Engineer: The target is ACP S-malonyltransferase from an Acidobacteriota bacterium: MISIMLDNDIAGYRDLFDGTLHSAGWDEYQLIEFITMDEAGLASDSPDSEVWRSCQQRRFLLLTANRNLDDESSLEQTLRQENTPESLPVITVSAPQRIVEPEYRERCIHSLVGIVLDLENCLGAARMYVP

The starting nanobody is: QVQLVESGGGLVQAGGSLRLSCAASGYTLENKVSGWYRQAPGKERELVAGILKDPRYTYYADSVKGRFTISRDNAKNTVYLQMNSLKPEDTAVYYCAALLSLLKRERYWGQGTQVTVSS

Structure prediction before any mutation:
Amino acid sequence: MISIMLDNDIAGYRDLFDGTLHSAGWDEYQLIEFITMDEAGLASDSPDSEVWRSCQQRRFLLLTANRNLDDESSLEQTLRQENTPESLPVITVSAPQRIVEPEYRERCIHSLVGIVLDLENCLGAARMYVP
Amino acid sequence: QVQLVESGGGLVQAGGSLRLSCAASGYTLENKVSGWYRQAPGKERELVAGILKDPRYTYYADSVKGRFTISRDNAKNTVYLQMNSLKPEDTAVYYCAALLSLLKRERYWGQGTQVTVSS
Repeated sequence: MISIMLDNDIAGYRDLFDGTLHSAGWDEYQLIEFITMDEAGLASDSPDSEVWRSCQQRRFLLLTANRNLDDESSLEQTLRQENTPESLPVITVSAPQRIVEPEYRERCIHSLVGIVLDLENCLGAARMYVP
Repeated sequence: QVQLVESGGGLVQAGGSLRLSCAASGYTLENKVSGWYRQAPGKERELVAGILKDPRYTYYADSVKGRFTISRDNAKNTVYLQMNSLKPEDTAVYYCAALLSLLKRERYWGQGTQVTVSS
């Protein structure tokens, strides 16, 4: 079972992802579970470096809706400085506004399952996109 | 002690079909996650299909969806890959894998079986 941590940007979609995961049979008894930063004991204002390092240590996949490539964000800086060939990737939703669409959510979940089943080929990628 | 043996590969014309088998010994496939992977020359090994603990739940890569079907026969301790409407792009060595722990990267791999699809 793989834990996928939702950052604050997409924590509000947790119930939609859970519902899609369950209806498709991919729930925590099979492969994947979703957790929030709160459930993981991380403060909502935690620096991106702390969030990323916690996910690496605990072997959570970090799921985020926005990476802000235009700024030297704390997450991009952390990836640039700390990512190794053995690091878990950060997974980014390409069009987070479409998460409310059932077909888009299903495609996101399908991509996540593919990543988890092929995780050894995803290590070191730093950032991956779904769907 | 654990062995996964793939069979059923070969040379086939485009549009044809093959059925791959993966027989396990020393390891029980029932209620376990298994998968088929493939590796074309000069490319990295890629996931093709997966079957979960409940065999009604399956995964397919987009490139094979609708053409390939994964299944498991618990009595024979065997996982199958039915490959229909084969294309030259499906040419690869196909590997069976038993996924013990996704996080610990504990997997058993078969030796592989060659599938060649001629145009």

How does it sit?

Analyst: All structures and binding outcomes here are computed, not measured. Numbering is sequential along each chain, not by an antibody scheme.

The binder's framework Leu47 and CDR2 Tyr59 lie against the target helix bearing Gly114 and Leu117. Framework Tyr37 and CDR3 Arg107 hydrogen-bond to that leucine's backbone, while the backbones of binder Arg45 and Tyr60 bond to target Asn121 and His110. CDR2 also covers target Trp26, and CDR3 reaches target Ile2, Arg59 and Leu123.

Engineer: What does Y57E do in CDR2?

Analyst: It brings a large predicted loss. Tyrosine rests on target Ala24 and Gly25, whereas the glutamate candidate has no reliable placement, leaving no new contacts to interpret. The starting design remains the parent sequence.

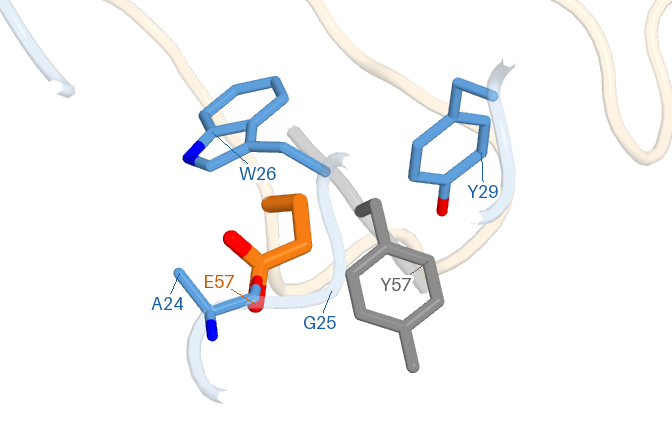
Y57E beside target Ala24, Gly25, Trp26 and Tyr29, with the old side chain gray, the new one orange and target residues blue. Only one of the repeated predictions is pictured each time, with dashes for its possible hydrogen bonds; a bond that most other predictions lack is treated as absent in the text.

Engineer: And L102Y in CDR3?

Analyst: Also a large predicted loss, so it is dropped. Leucine touches target Ile2; with tyrosine, the binding arrangement is uncertain. The ring may be too bulky there.

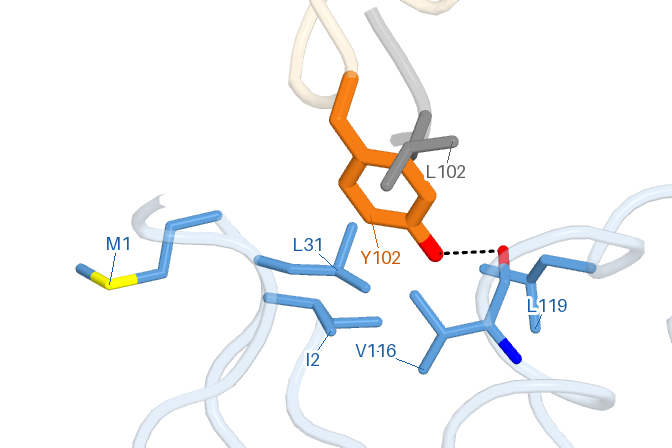
L102Y with target Ile2, Leu31 and Val116.

Engineer: What about Y57K?

Analyst: A predicted gain, and it enters the parent sequence. Lysine keeps the contact with target Gly25, adds Trp26 and Tyr29, and hydrogen-bonds to the Ala24 backbone. Its flexible chain seems to provide packing while delivering a hydrogen-bond donor, which glutamate's side chain lacks.

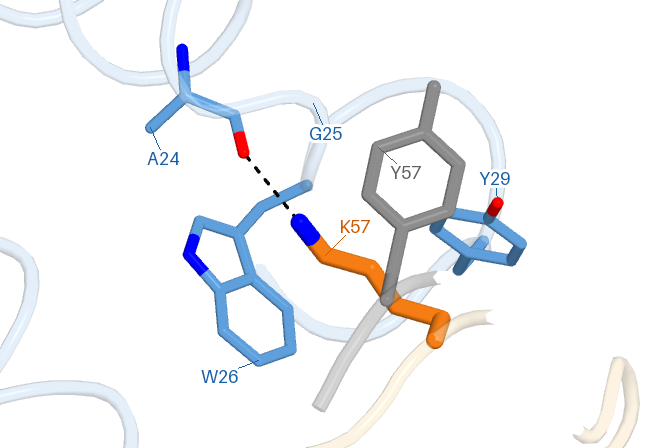
Y57K with target Ala24, Gly25, Trp26 and Tyr29.

Engineer: How does R107K fare in CDR3?

Analyst: The predicted loss is large, so arginine stays. Both residues form a salt bridge with target Glu120, but lysine loses the packing there and the hydrogen bond to target Leu117's backbone. Charge alone apparently cannot replace arginine's broad head with its several donors.

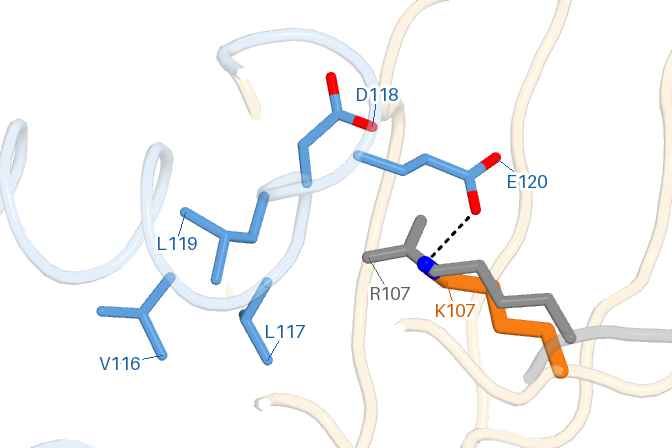
R107K with target Leu117 and Glu120.

Engineer: And V33I in CDR1?

Analyst: This gives a predicted gain and is kept. Valine only grazes target Leu117, while isoleucine grazes Leu31 too. The extra carbon may fill a hydrophobic gap, though such faint contacts explain little.

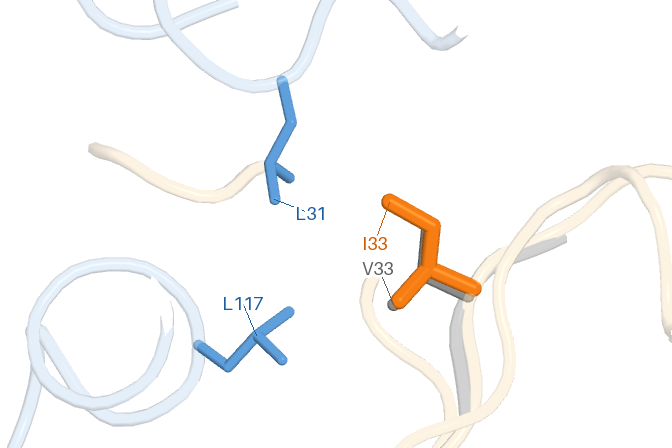
V33I with target Leu31 and Leu117.

Engineer: What happens with R105L in CDR3?

Analyst: A predicted gain, also carried forward. Leucine gives up arginine's salt bridge to target Glu86, still touches Glu120 and Leu123, and adds Leu119. That leucine-lined patch probably prefers a nonpolar partner. Elsewhere, binder Leu99 meets target Leu117, and binder Leu102 leaves target Val116.

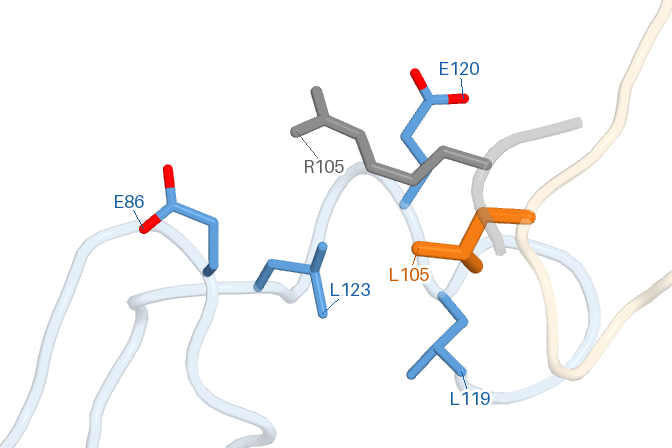
R105L with target Glu86, Leu119, Glu120 and Leu123.

Engineer: What about P55G/L103R, in CDR2 and CDR3?

Analyst: Together they yield a predicted gain and join the parent sequence. Binder position 55 has no lasting target contact either way. Position 103 trades packing on target Ile2 and Arg59 for a hydrogen bond from its own backbone to Arg59. The Leu99 and Leu102 shifts in the binder reverse, and its Asp54 nears the like-charged target Glu28. Glycine may let CDR2 relax, but neither change can be credited alone.

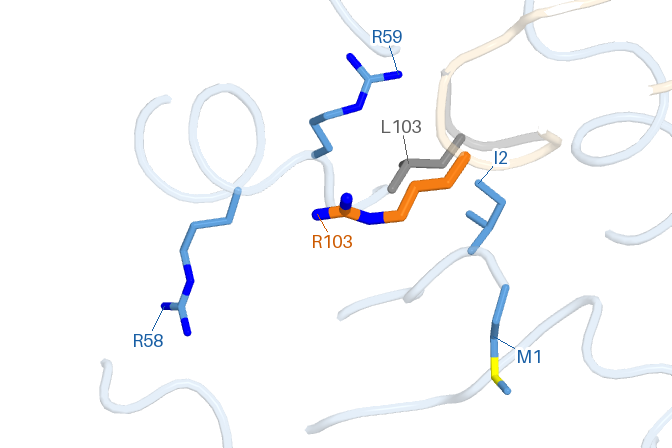
L103R with target Ile2, Arg58 and Arg59.

Engineer: And I33V/K53R, in CDR1 and CDR2?

Analyst: The prediction is essentially level, so neither is adopted. Valine loses the faint touch on target Leu31, while binder Arg53 bonds to target Glu28's backbone, where lysine has no stable contact. Binder Arg45 gains a salt bridge to target Asp118 and binder Leu102 touches target Met1, but binder Arg107 loses its bridge. These effects may cancel.

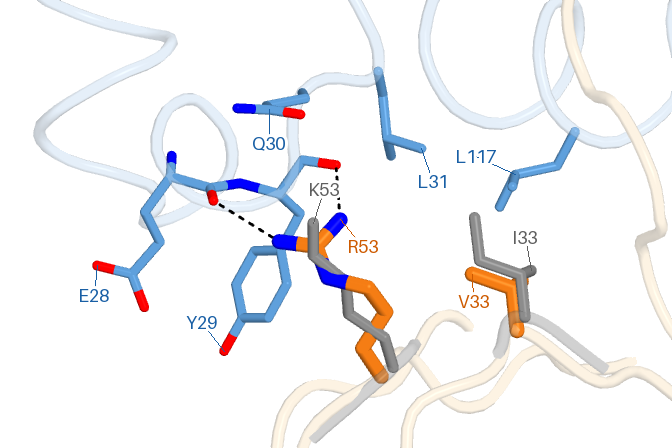
I33V/K53R with target Glu28, Leu31 and Leu117.

Engineer: What does L52F do in CDR2?

Analyst: Predicted binding hardly moves, and leucine stays. Phenylalanine retains target Trp26, Tyr29 and Leu31 and reaches Leu117. Binder Arg45 also pairs with target Asp118, and binder Arg103 leans on target Arg59. More contacts need not mean a better candidate.

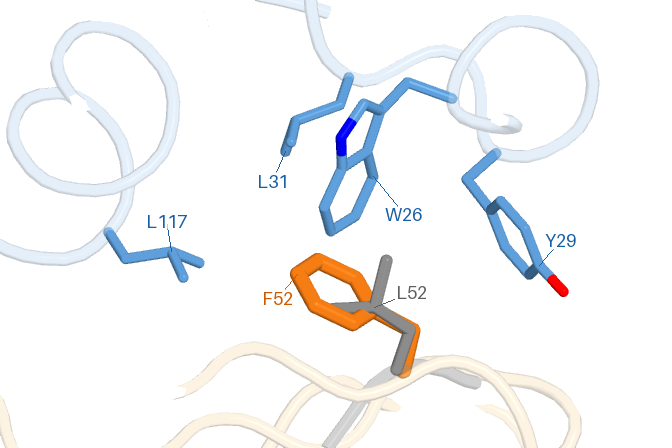
L52F with target Trp26, Tyr29, Leu31 and Leu117.

Engineer: How about L102V?

Analyst: No appreciable predicted difference, so the parent sequence stands. Valine holds target Ile2 and Val116 but loses Leu31, as does binder Leu52, while binder Arg103 picks up target Ile2. This site seems to tolerate a smaller aliphatic residue much better than tyrosine.

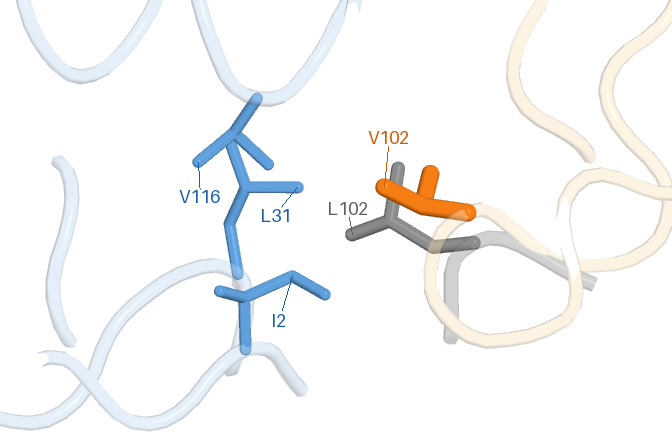
L102V with target Ile2, Leu31 and Val116.

Engineer: And K57T/L105E?

Analyst: That candidate shows a large predicted loss and is set aside. Threonine keeps target Trp26 and Tyr29 but loses Gly25 and the Ala24 hydrogen bond. Glutamate forms a salt bridge with target Arg59 but leaves Leu123. Binder Tyr37, Leu52 and Tyr59 also shed packing. The new bridge apparently cannot compensate, though either change could be responsible.

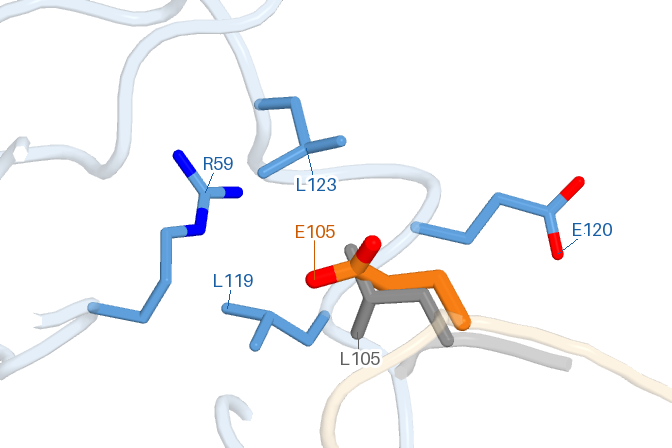
L105E with target Arg59, Leu119, Glu120 and Leu123.

Engineer: What comes of K57D/R103P?

Analyst: A large predicted loss; neither is kept. The original residues hydrogen-bond to target Ala24 and Arg59, but this candidate cannot be placed with confidence. Aspartate echoes the earlier glutamate at binder position 57, and proline restricts the backbone and removes its amide hydrogen, so both are plausible causes.

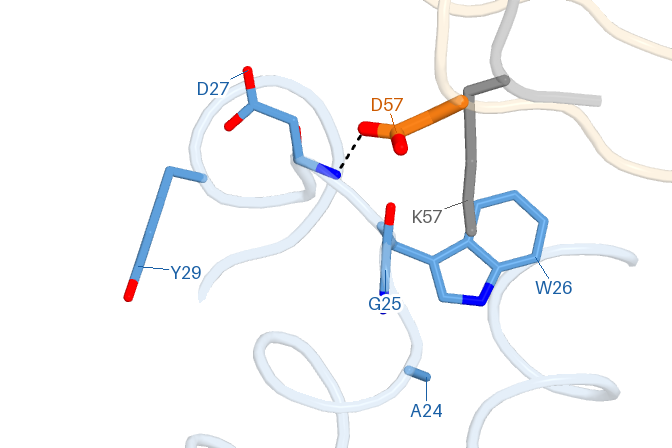
K57D with target Ala24, Gly25, Trp26, Asp27 and Tyr29.

Engineer: And R103Y/L105I?

Analyst: The pair is predicted to be about neutral and is not taken up. Tyrosine preserves the backbone bond to target Arg59 and adds packing there. Isoleucine still covers target Leu119 and Leu123, adding Glu120. Keeping that bond and the nonpolar cover may be enough.

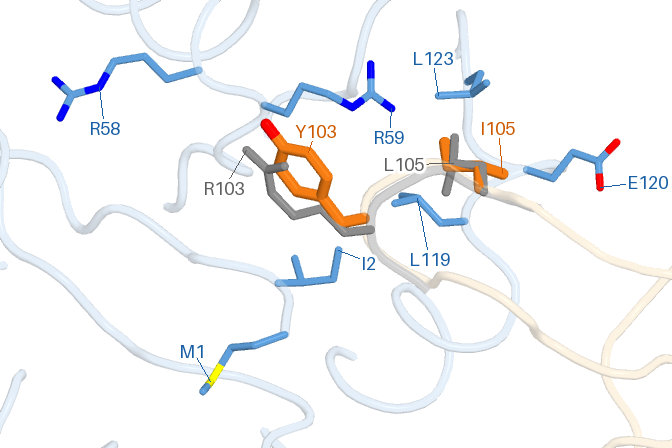
R103Y/L105I with target Arg59, Leu119, Glu120 and Leu123.

Engineer: How does L52Y/T58A fare in CDR2?

Analyst: It gives a predicted loss and is discarded. Like phenylalanine, tyrosine adds target Leu117, while binder position 58 only brushes target Trp26 either way. Binder Arg45 gains its salt bridge, but binder Arg107 loses its own, and binder Leu102 leaves target Val116. The hydroxyl may suit this nonpolar patch poorly, although the alanine could also matter.

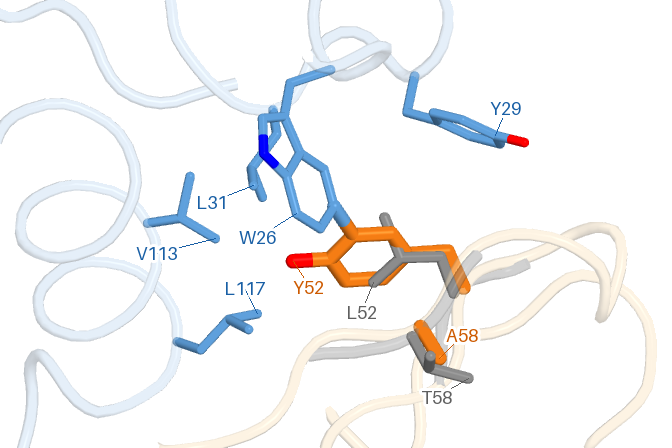
L52Y/T58A with target Trp26, Tyr29, Leu31 and Leu117.

Engineer: What about D54Y in the same loop?

Analyst: A predicted loss, so aspartate stays. Although close to target Glu28, aspartate hydrogen-bonds to and rests against target Tyr29. Tyrosine makes no persistent contact. Losing that grip seems to outweigh both the charge relief and new packing by binder Ile33 and Leu99 on target Leu117.

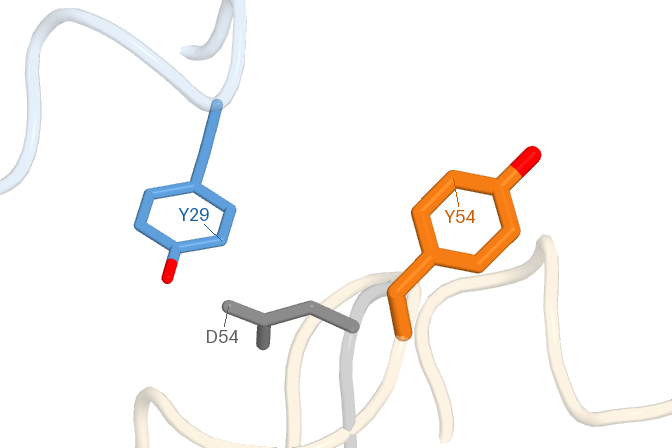
D54Y with target Tyr29.

Engineer: And Y59N in CDR2?

Analyst: Here the predicted loss is large, and tyrosine is retained. Its ring spans target Trp26, His110, Val113, Gly114 and Leu117. Asparagine misses His110 and Gly114, and is probably too small and polar to cover this helix face.

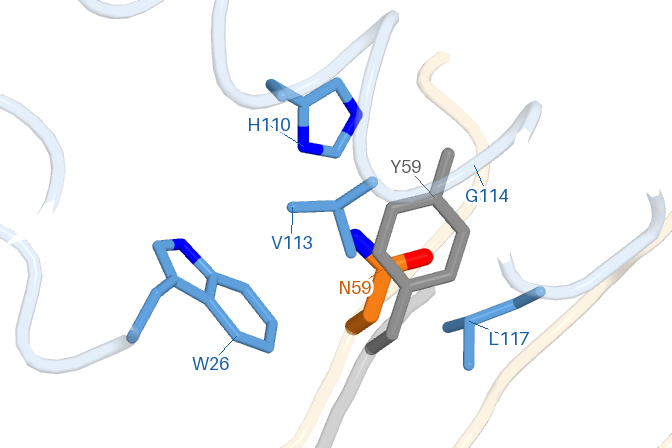
Y59N with target Trp26, His110, Val113, Gly114 and Leu117.

Engineer: What does Y59F/L105R do?

Analyst: It produces a large predicted loss, leaving the parent sequence unchanged. Phenylalanine keeps only target His110 and Gly114. Arginine abandons target Leu119 and Leu123 and merely skims Glu120. Leucine's earlier advantage at binder position 105 suggests the reversal contributes, so the cost of removing the tyrosine hydroxyl is unresolved.

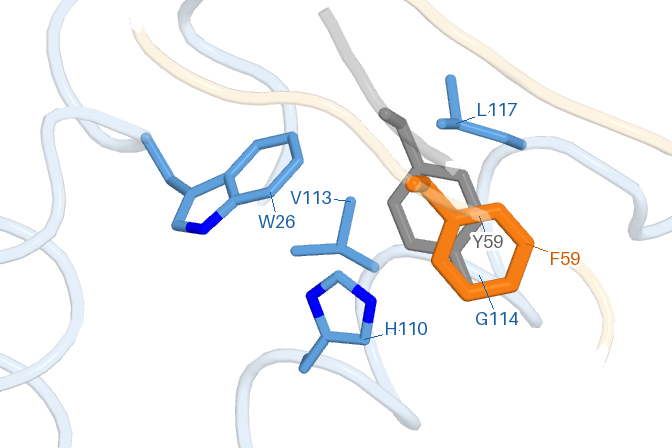
Y59F with target Trp26, His110, Val113, Gly114 and Leu117.

Engineer: Which design is best overall?

Analyst: The one carrying V33I/P55G/Y57K/L103R/R105L, with a large predicted gain over the start and a confidently modelled interface: QVQLVESGGGLVQAGGSLRLSCAASGYTLENKISGWYRQAPGKERELVAGILKDGRKTYYADSVKGRFTISRDNAKNTVYLQMNSLKPEDTAVYYCAALLSLRKLERYWGQGTQVTVSS

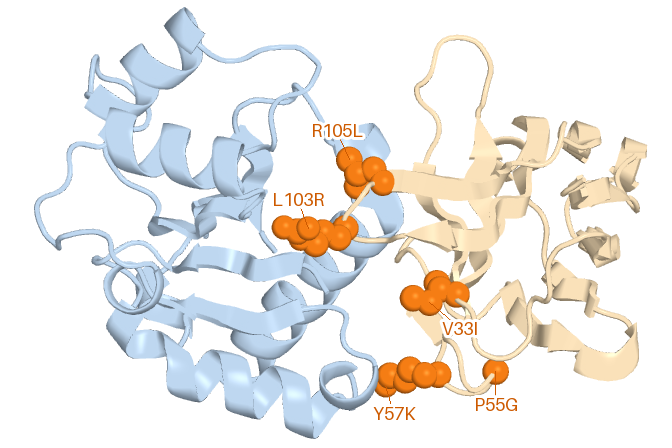
The final complex, with the target pale blue, the binder pale orange and side chains that differ from the start as orange spheres.

Engineer: What does this target want from a binder?

Analyst: The predictions favor covering the target helix around Gly114 and Leu117 with binder Leu47 and Tyr59, surrounded by hydrogen bonds from Tyr37, Arg107 and the backbones of Arg45 and Tyr60. Against the target's Ala24 to Leu31 stretch, they favor binder Lys57 as a donor, Asp54 as a partner for target Tyr29, leucine or phenylalanine at 52, and isoleucine at 33. In CDR3, they favor aliphatic residues at 102 and 105, and a backbone at 103 that can bond to target Arg59.

They disfavor glutamate at binder position 57, tyrosine at 54 or 102, asparagine at 59, and even the conservative lysine at 107. Charge at 105 also looks unfavorable, while aspartate or threonine at 57, proline at 103 and tyrosine at 52 are suspect only from paired changes.